# A nanobody against the small subunit of molybdopterin converting factor

A greasy valine, set on a helix among acidic side chains, marked the middle of this binding site. The target was the small subunit of molybdopterin converting factor from an unclassified Halobacteriales archaeon, and the binder was a nanobody of 122 residues. All structures and binding effects described here were predicted by a model, and none was an experimental finding.

Target sequence: MRWKLFATLAETAGTSKLDVAADSAEPTLREAVDALLVAEPELETQLLDSEGELRSHIHLLCDGEDPFRAADGWETDVAAVDEIALFPPVTGG

Starting nanobody: QVQLVESGGGSVQPGESLRLSCQASGRISDNYIMAWYRQAPGKQRELVARISLLGYSDYGDSAWGRFTISRDNTRNTVYLQMTSLNVEDTAVYYCNGLFPPPDDKHIVRSYWGRGTQVTVSS

Predicted starting complex, target first:
Amino acid sequence: MRWKLFATLAETAGTSKLDVAADSAEPTLREAVDALLVAEPELETQLLDSEGELRSHIHLLCDGEDPFRAADGWETDVAAVDEIALFPPVTGG
Amino acid sequence: QVQLVESGGGSVQPGESLRLSCQASGRISDNYIMAWYRQAPGKQRELVARISLLGYSDYGDSAWGRFTISRDNTRNTVYLQMTSLNVEDTAVYYCNGLFPPPDDKHIVRSYWGRGTQVTVSS
């Protein structure tokens, strides 16, 4: 999976773009995000709350579309997704 | 490489409890995520529970309020405590884990146990 990280997420990962390969045959969005977190564990507190849900100010786009609005959320099949983008909250500081 | 071994499955009556265990062995990095899935005959495999890197728990709808996942990092083991079991819980329960290899953390491997049968019948 190709990831595109913005702002503080890119600073935490040390890059704005990274590839995380996983050998799952039928990856869901949950599995893709978990593979990212295993590869870049410092992202977990920025992306997820204590219940494992996406933090309300984080935006996630699969090939430019929001899977929580236009697909099956965490259960979304991402096998055909080329890039997942993650946007942190925009703040004054 | 990593091996996952489940234990604790068996036959019980409705209302009883079981505790499943999954032990990971081999070349284990510090950063891994483990989960329990289950599959009943003729149905798709479904998430039962996952435990995050920080130890936070997430549950599938069928398990919520009845099952508890926990993790012992010193033994690389996850547990599934199942209570108030009913016939619909009859399935093969699979342990799954996501592990990066030590030499390239961006190549994450998915490992599955063989599964353990849980049967709930009167």

Residues were numbered sequentially along each chain, without an antibody numbering scheme. In each round, a script made replacements in the current lead, the best design up to that point.

## The binder's loops around target V38

Round 1 changed Y to L at position 32, in CDR1. The variant was predicted to be a far worse binder than the starting design, which remained the current lead. Binder Y32 had only grazed target V38, yet with leucine the model found no reliable pose. So faint a contact did not explain the loss; the ring may have supported the loop's shape.

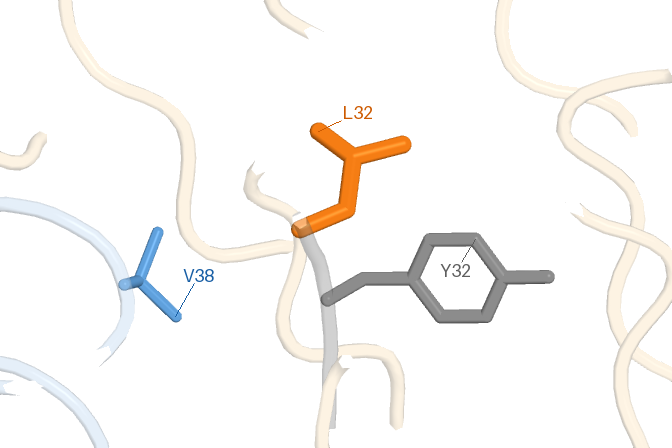
Y to L at position 32 beside target V38, with the old side chain gray, the new one orange and target residues blue. Throughout, dashed lines are the polar contacts of just the one model drawn; the text counts only contacts that most of the models share.

Round 2 changed I to L at position 33 and L to D at position 98. The complex was predicted to hold far less tightly than the current lead's, and both were dropped. Binder I33 had rested on target D34 and V38, and binder L98 on D34; the variant had no dependable pose. Putting a carboxylate beside target D34 plausibly caused repulsion, although the altered branching at 33 could also have mattered.

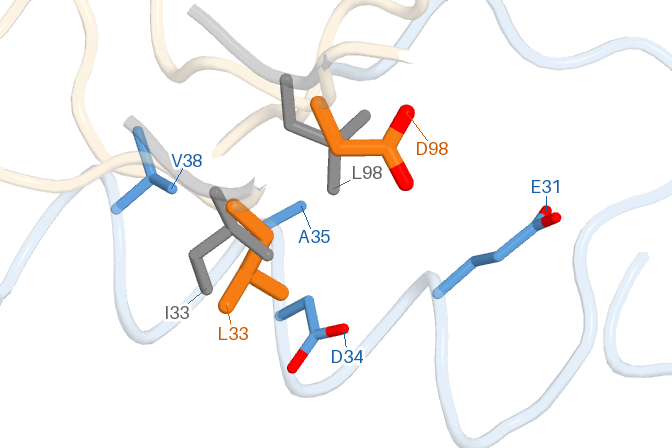
I to L at position 33 and L to D at position 98, overlaid on the earlier pose near target E31, D34, A35 and V38.

## The acidic edges of the site

Round 3 changed D to T at position 58 and K to R at position 105. The predicted verdict was a probable improvement, and the variant became the current lead. Binder D58 had formed a salt bridge with target R30 but sat near the like charge of target E53. Threonine gave up both and hydrogen-bonded to the backbone of target E51. Binder R105 kept lysine's salt bridge to target E40, adding packing against target A39 and a hydrogen bond to its backbone. Either relief of repulsion or arginine's richer bonding could have helped.

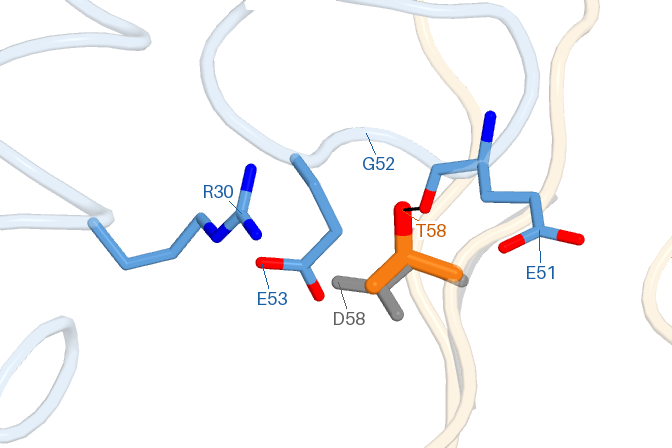
D to T at position 58, with target R30, E51, G52 and E53.

Round 4 changed L to Y at position 53 and P to E at position 100. Applied to the current lead, the pair was predicted to disfavor binding strongly and was discarded. Binder L53 had lain against target L37, V38 and P41, with its backbone bonded to target E44, while binder P100 touched V38. No convincing pose remained. The ring may have been too large, or the new charge unwelcome beside a nonpolar patch.

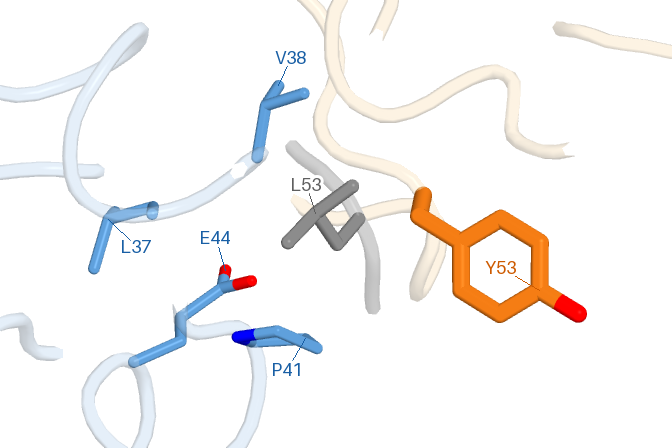
L to Y at position 53, overlaid on the earlier pose near target L37, V38, P41 and E44.

## The target strand and the neighboring helix

Round 5 changed I to V at position 33 and H to D at position 106. Set against the current lead, the variant's predicted binding was far inferior, and it was rejected. The model could no longer place the binder reliably. Binder H106 had packed on target L18 and A39, paired backbones with target A21, and hydrogen-bonded to target E40. Aspartate would likely have repelled E40, while valine offered less bulk against target D34 and V38.

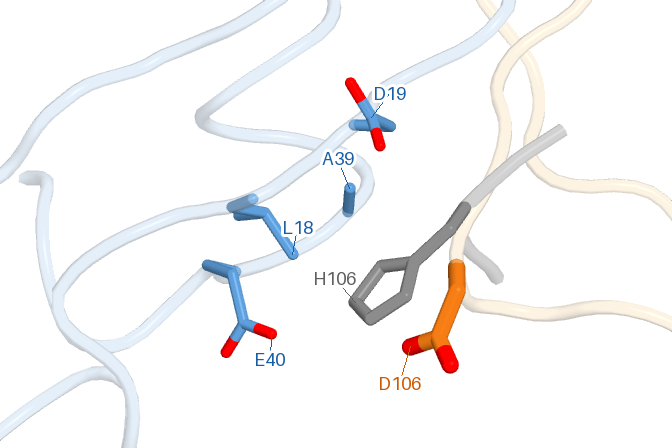
H to D at position 106, overlaid on the earlier pose near target L18, D19, A39 and E40.

Round 6 changed Y to L at position 32, H to D at position 106 and V to Q at position 108. The model expected greatly diminished binding, so the current lead stood. Binder V108 had paired backbones with target A21 and nestled against target A35 and V38, nonpolar surroundings that probably suited glutamine poorly. No trustworthy pose emerged, but leucine at 32 had already had that effect alone, so little could be learned about the other replacements.

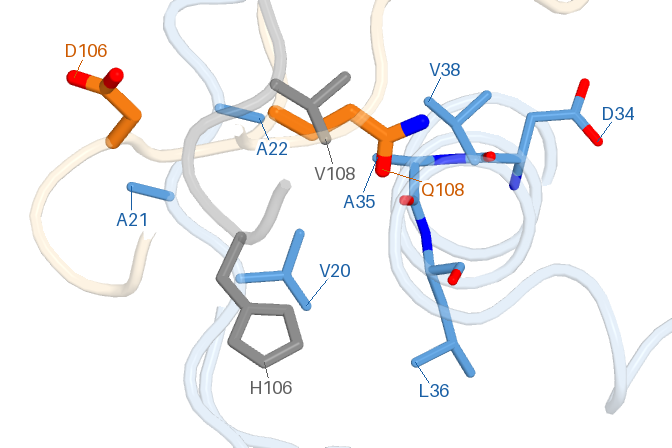
V to Q at position 108 and H to D at position 106, overlaid on the earlier pose near target V20, A21, A35 and V38.

Round 7 changed P to A at position 100. This variant was predicted to be a better binder and became the current lead. Proline had packed on target V38, whereas alanine only brushed it; elsewhere, binder T58 gained packing on target E51. Less contact at 100 was not an obvious benefit, but removing proline's ring may have let CDR3 settle more comfortably.

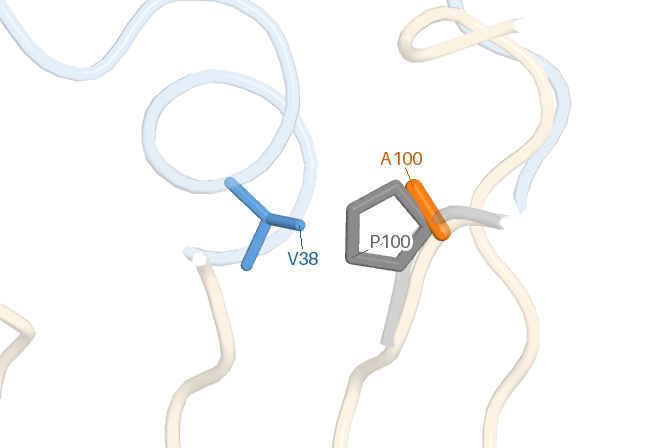
P to A at position 100, beside target V38.

Round 8 changed Y to F at position 32, L to Y at position 98 and F to I at position 99. The modelled complex bound far less tightly than the current lead's and was set aside. Binder positions 32 and 99 still only skimmed target V38. Binder Y98 traded leucine's packing on target D34 for packing and a hydrogen bond with target E31, and binder T58 lost its packing on target E51. The new hydrogen bond evidently could not offset the combined disturbance.

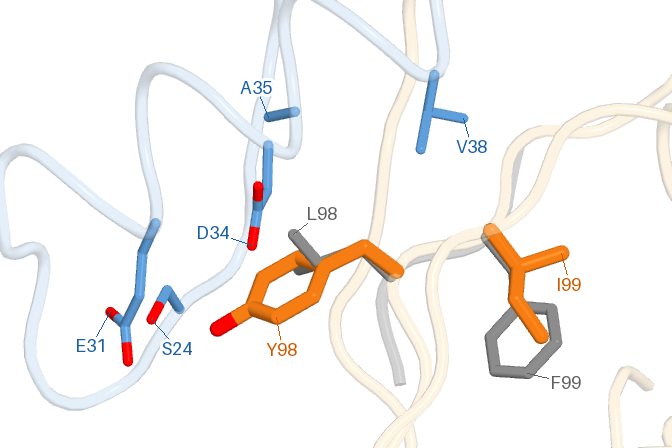
L to Y at position 98 and F to I at position 99, with target E31, D34, A35 and V38.

## CDR2 against target D34, P41 and E44

Round 9 changed R to Y at position 50, S to D at position 52 and L to F at position 53. The prediction was a probable, severe impairment, and none was kept. Binder R50 had formed a salt bridge with target D34, despite lying near target R30. Binder S52 had hydrogen-bonded to target E44, and binder L53 had touched target P41. The variant had no credible pose, perhaps because it removed a positive charge and added a negative one against an acidic surface.

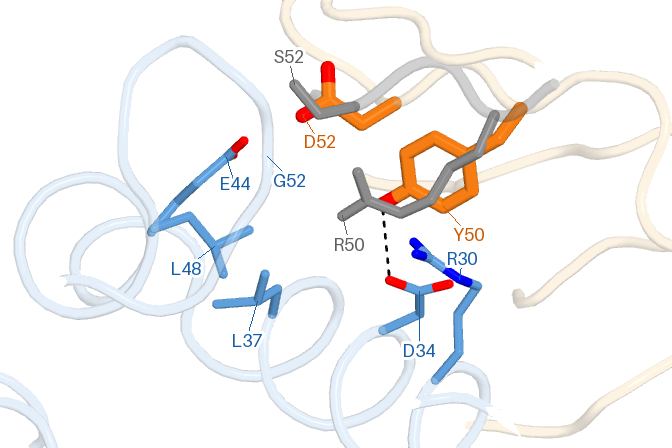
R to Y at position 50 and S to D at position 52, with target R30, D34, L37 and E44.

Round 10 changed L to N at position 53, S to A at position 57 and P to A at position 101. Together they were predicted to favor binding, giving a new current lead. Binder N53 gave up leucine's packing on target P41 and just reached target E44. Binder position 57 stayed in slight contact with target S50 and E51, and position 101 had no steady partner before or after. The contacts did not explain the gain, and no single replacement could be credited.

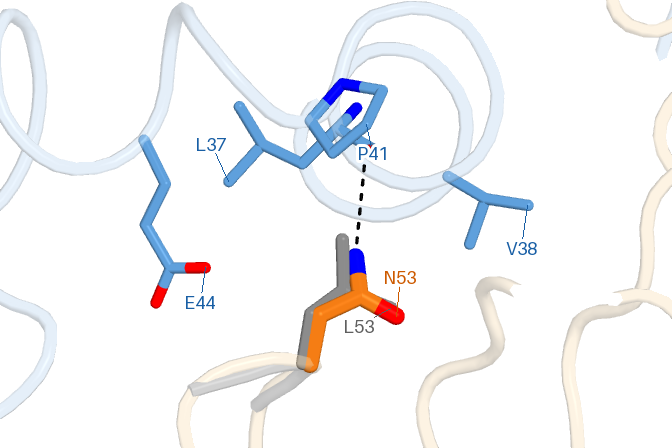
L to N at position 53, with target L37, V38, P41 and E44.

## Both flanks of the helix, from target D23 to E44

Round 11 changed L to M at position 98, H to S at position 106 and R to D at position 109. Compared with the current lead, predicted binding was far inferior, and the variant was dropped. It had no reliable pose. Binder L98 had rested on target D34 and binder R109 on target D23, where aspartate would have met a like charge. Serine was probably too short to reproduce binder H106's contacts with target L18, A39 and E40.

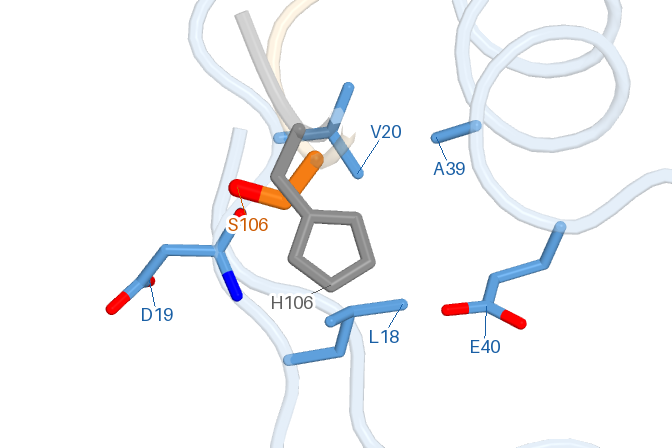
H to S at position 106, overlaid on the earlier pose near target L18, V20, A39 and E40.

Round 12 changed I to V at position 33, I to L at position 107 and S to N at position 110. The model expected diminished binding, and the current lead was retained. Binder V33 still packed on target D34 and V38, and binder L107 met target A21 more fully. Binder N110 kept the backbone hydrogen bond to target D23 and added a bond to target E31. These contacts did not account for the decline. However, the pose survived with valine at 33, suggesting that aspartate at 106 had been the greater problem in round 5.

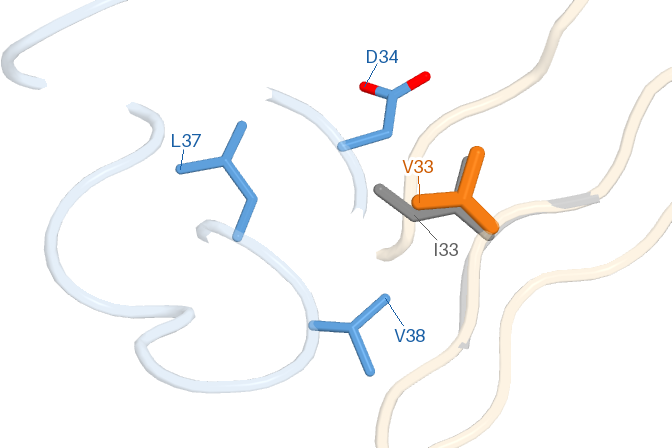
I to V at position 33, with target D34, L37 and V38.

Round 13 changed N to M at position 31, S to L at position 52 and S to P at position 110. The variant was predicted to be a far worse binder than the current lead and was discarded. Binder M31 still touched target P41, but binder L52 lost serine's hydrogen bond to target E44. Binder P110, having no backbone NH, packed on target D23 without the former hydrogen bond. Binder T58 also lost its bond to target E51. A new backbone bond from binder L54 to E44 apparently did not compensate.

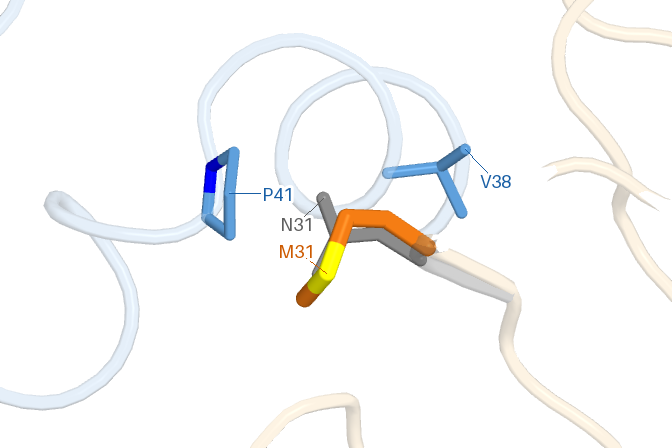
N to M at position 31, with target V38 and P41.

Round 14 changed S to N at position 52 and N to V at position 53. The complex was predicted to bind far less tightly, leaving the current lead in place. Binder N52 lost the hydrogen bond to target E44, and binder V53 packed on target P41. CDR2 appeared to slide: binder L54 moved from E44 to P41, binder Y56 moved from target S50 to E44, and binder R50 left its packing on target R30 and gained a salt bridge with E44.

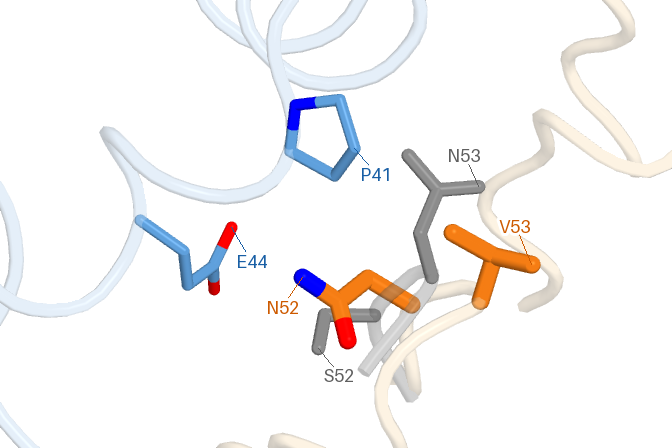
S to N at position 52 and N to V at position 53 near target P41 and E44, with the old binder overlaid on the new pose.

## Side chains at the margins of the interface

Round 15 changed F to N at position 99. The model indicated a probable impairment, and phenylalanine stayed. Both side chains barely reached target V38. Binder N31 gained a hydrogen bond to the backbone of V38, and binder Y56 gained packing on target E44 and T45. These additions did not explain the loss; the ring may have braced the nanobody's own loops.

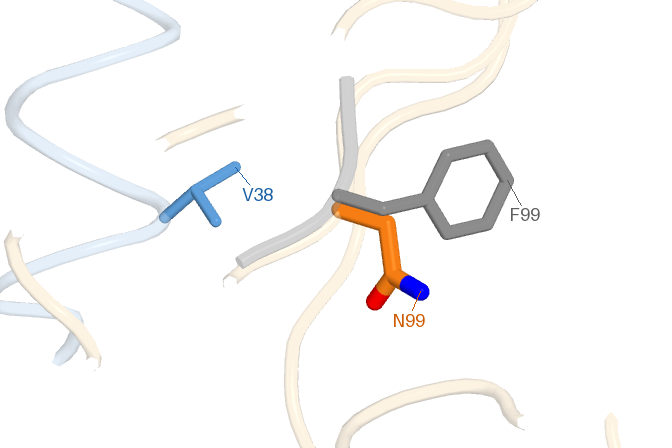
F to N at position 99, beside target V38.

Round 16 changed I to D at position 107 and R to W at position 109. The pair was predicted to disfavor binding heavily and was rejected. Binder position 107 went from grazing target A21 to grazing target A7, and binder W109 had no steady partner, whereas arginine had packed on target D23. This suggested that CDR3 had left the strand, possibly because the loop had become more negative.

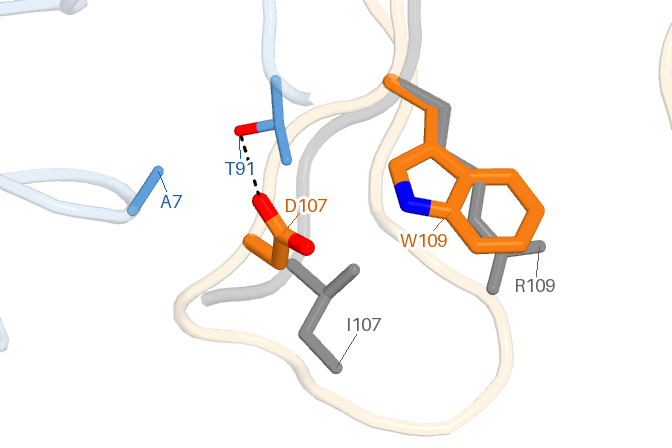
I to D at position 107 and R to W at position 109 near target A7 and T91, with the old binder overlaid on the new pose.

## Contacts with target E44 and the helix face

Round 17 changed N to V at position 53. Its predicted binding was essentially indistinguishable from that of the current lead, which was kept. Where asparagine had brushed target E44, valine packed on target V38, and the backbones of binder V53 and L54 bonded to E44. Since valine alone was tolerated, the loss in round 14 probably arose from asparagine at 52, by itself or in combination.

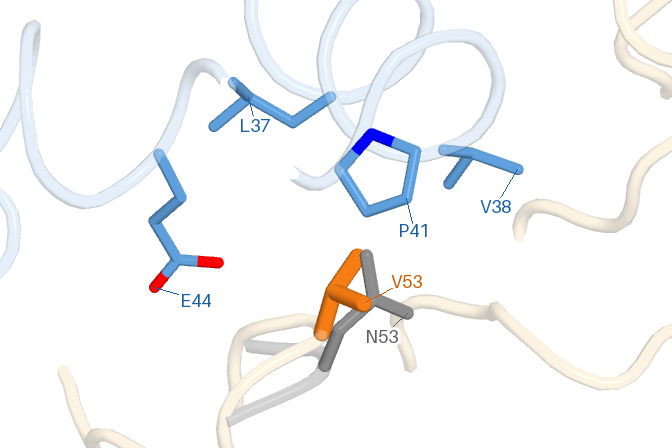
N to V at position 53, with target L37, V38, P41 and E44.

Round 18 changed S to A at position 52, L to R at position 98 and I to L at position 107. The model expected sharply diminished binding, so none was adopted. Binder R98 replaced leucine's packing on target D34 with salt bridges to target E31 and D34, and binder L107 packed on target A21. Binder N53 and L54 gained bonds to target E44, and binder V108 to the backbone of target D23. Binder A52, however, lacked the hydroxyl that had bonded to E44. That loss, or the cost of burying arginine, may have outweighed the additions.

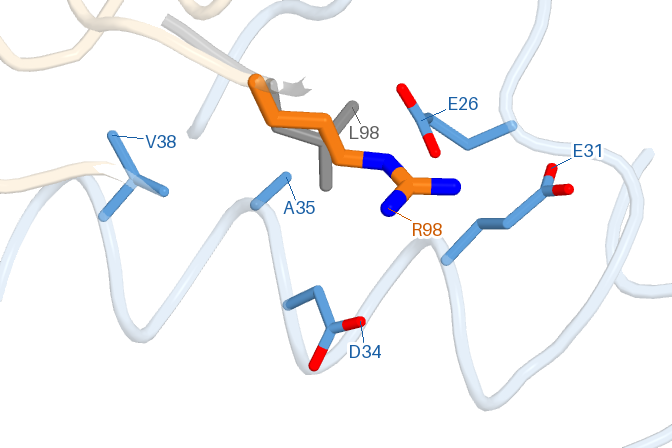
L to R at position 98, with target E26, E31, D34, A35 and V38.

Round 19 changed L to M at position 98 and V to W at position 108. The variant was predicted to be a far worse binder than the current lead and was dropped. Binder L98 had lain on target D34, and binder V108 against target V20, A35 and V38. No dependable pose remained. Tryptophan probably overfilled the space between strand and helix, although methionine could have contributed.

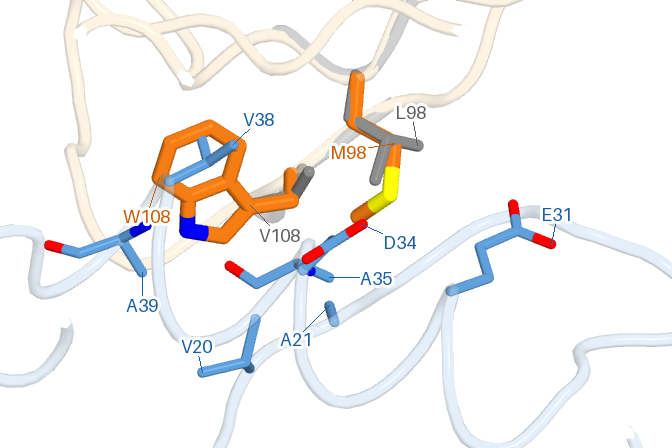
V to W at position 108 and L to M at position 98, overlaid on the earlier pose near target V20, A21, D34, A35 and V38.

## What the target asked of a binder

The best design overall came from round 10 and carried N53, A57, T58, A100, A101 and R105. It was predicted to bind far better than the starting nanobody, with a confidently modelled interface.

Final nanobody: QVQLVESGGGSVQPGESLRLSCQASGRISDNYIMAWYRQAPGKQRELVARISNLGYATYGDSAWGRFTISRDNTRNTVYLQMTSLNVEDTAVYYCNGLFAAPDDRHIVRSYWGRGTQVTVSS

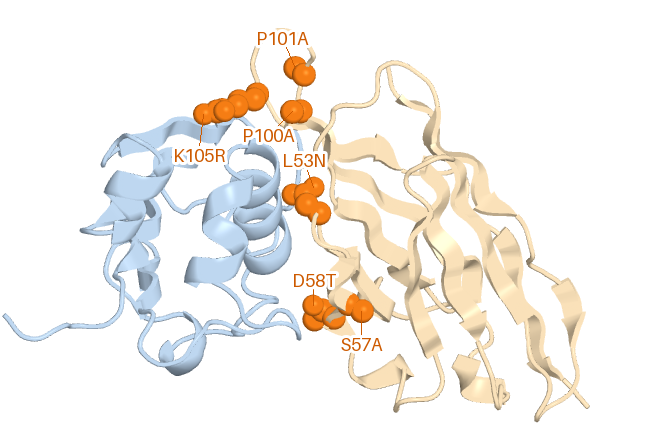
The final complex, with the target pale blue, the binder pale orange and side chains that differ from the start as orange spheres.

The predictions favored compact nonpolar side chains against the target helix: binder I33 on D34 and V38, binder L98 on D34, and binder V108 among V20, A35 and V38. They also favored CDR3 running along the target strand, with the backbones of binder H106 and V108 bonded to A21 and that of binder S110 to D23.

Around this core, the favored designs met the target's acids with positive charges or hydrogen-bond donors: binder R50 at D34, R105 and H106 at E40, R109 beside D23, the small hydroxyl of S52 at E44, and neutral T58 at the backbone of E51. Many of these preferences were inferred from combined replacements. Single replacements supported alanine over proline at binder position 100, showed that asparagine and valine served equally at 53, and favored keeping the aromatic Y32 and F99 despite their faint target contacts.

The predictions disfavored variants that added acidic side chains, put large rings at binder positions 53, 98 or 108, or replaced binder S52 or H106. Extra contacts alone did not reliably improve predicted binding.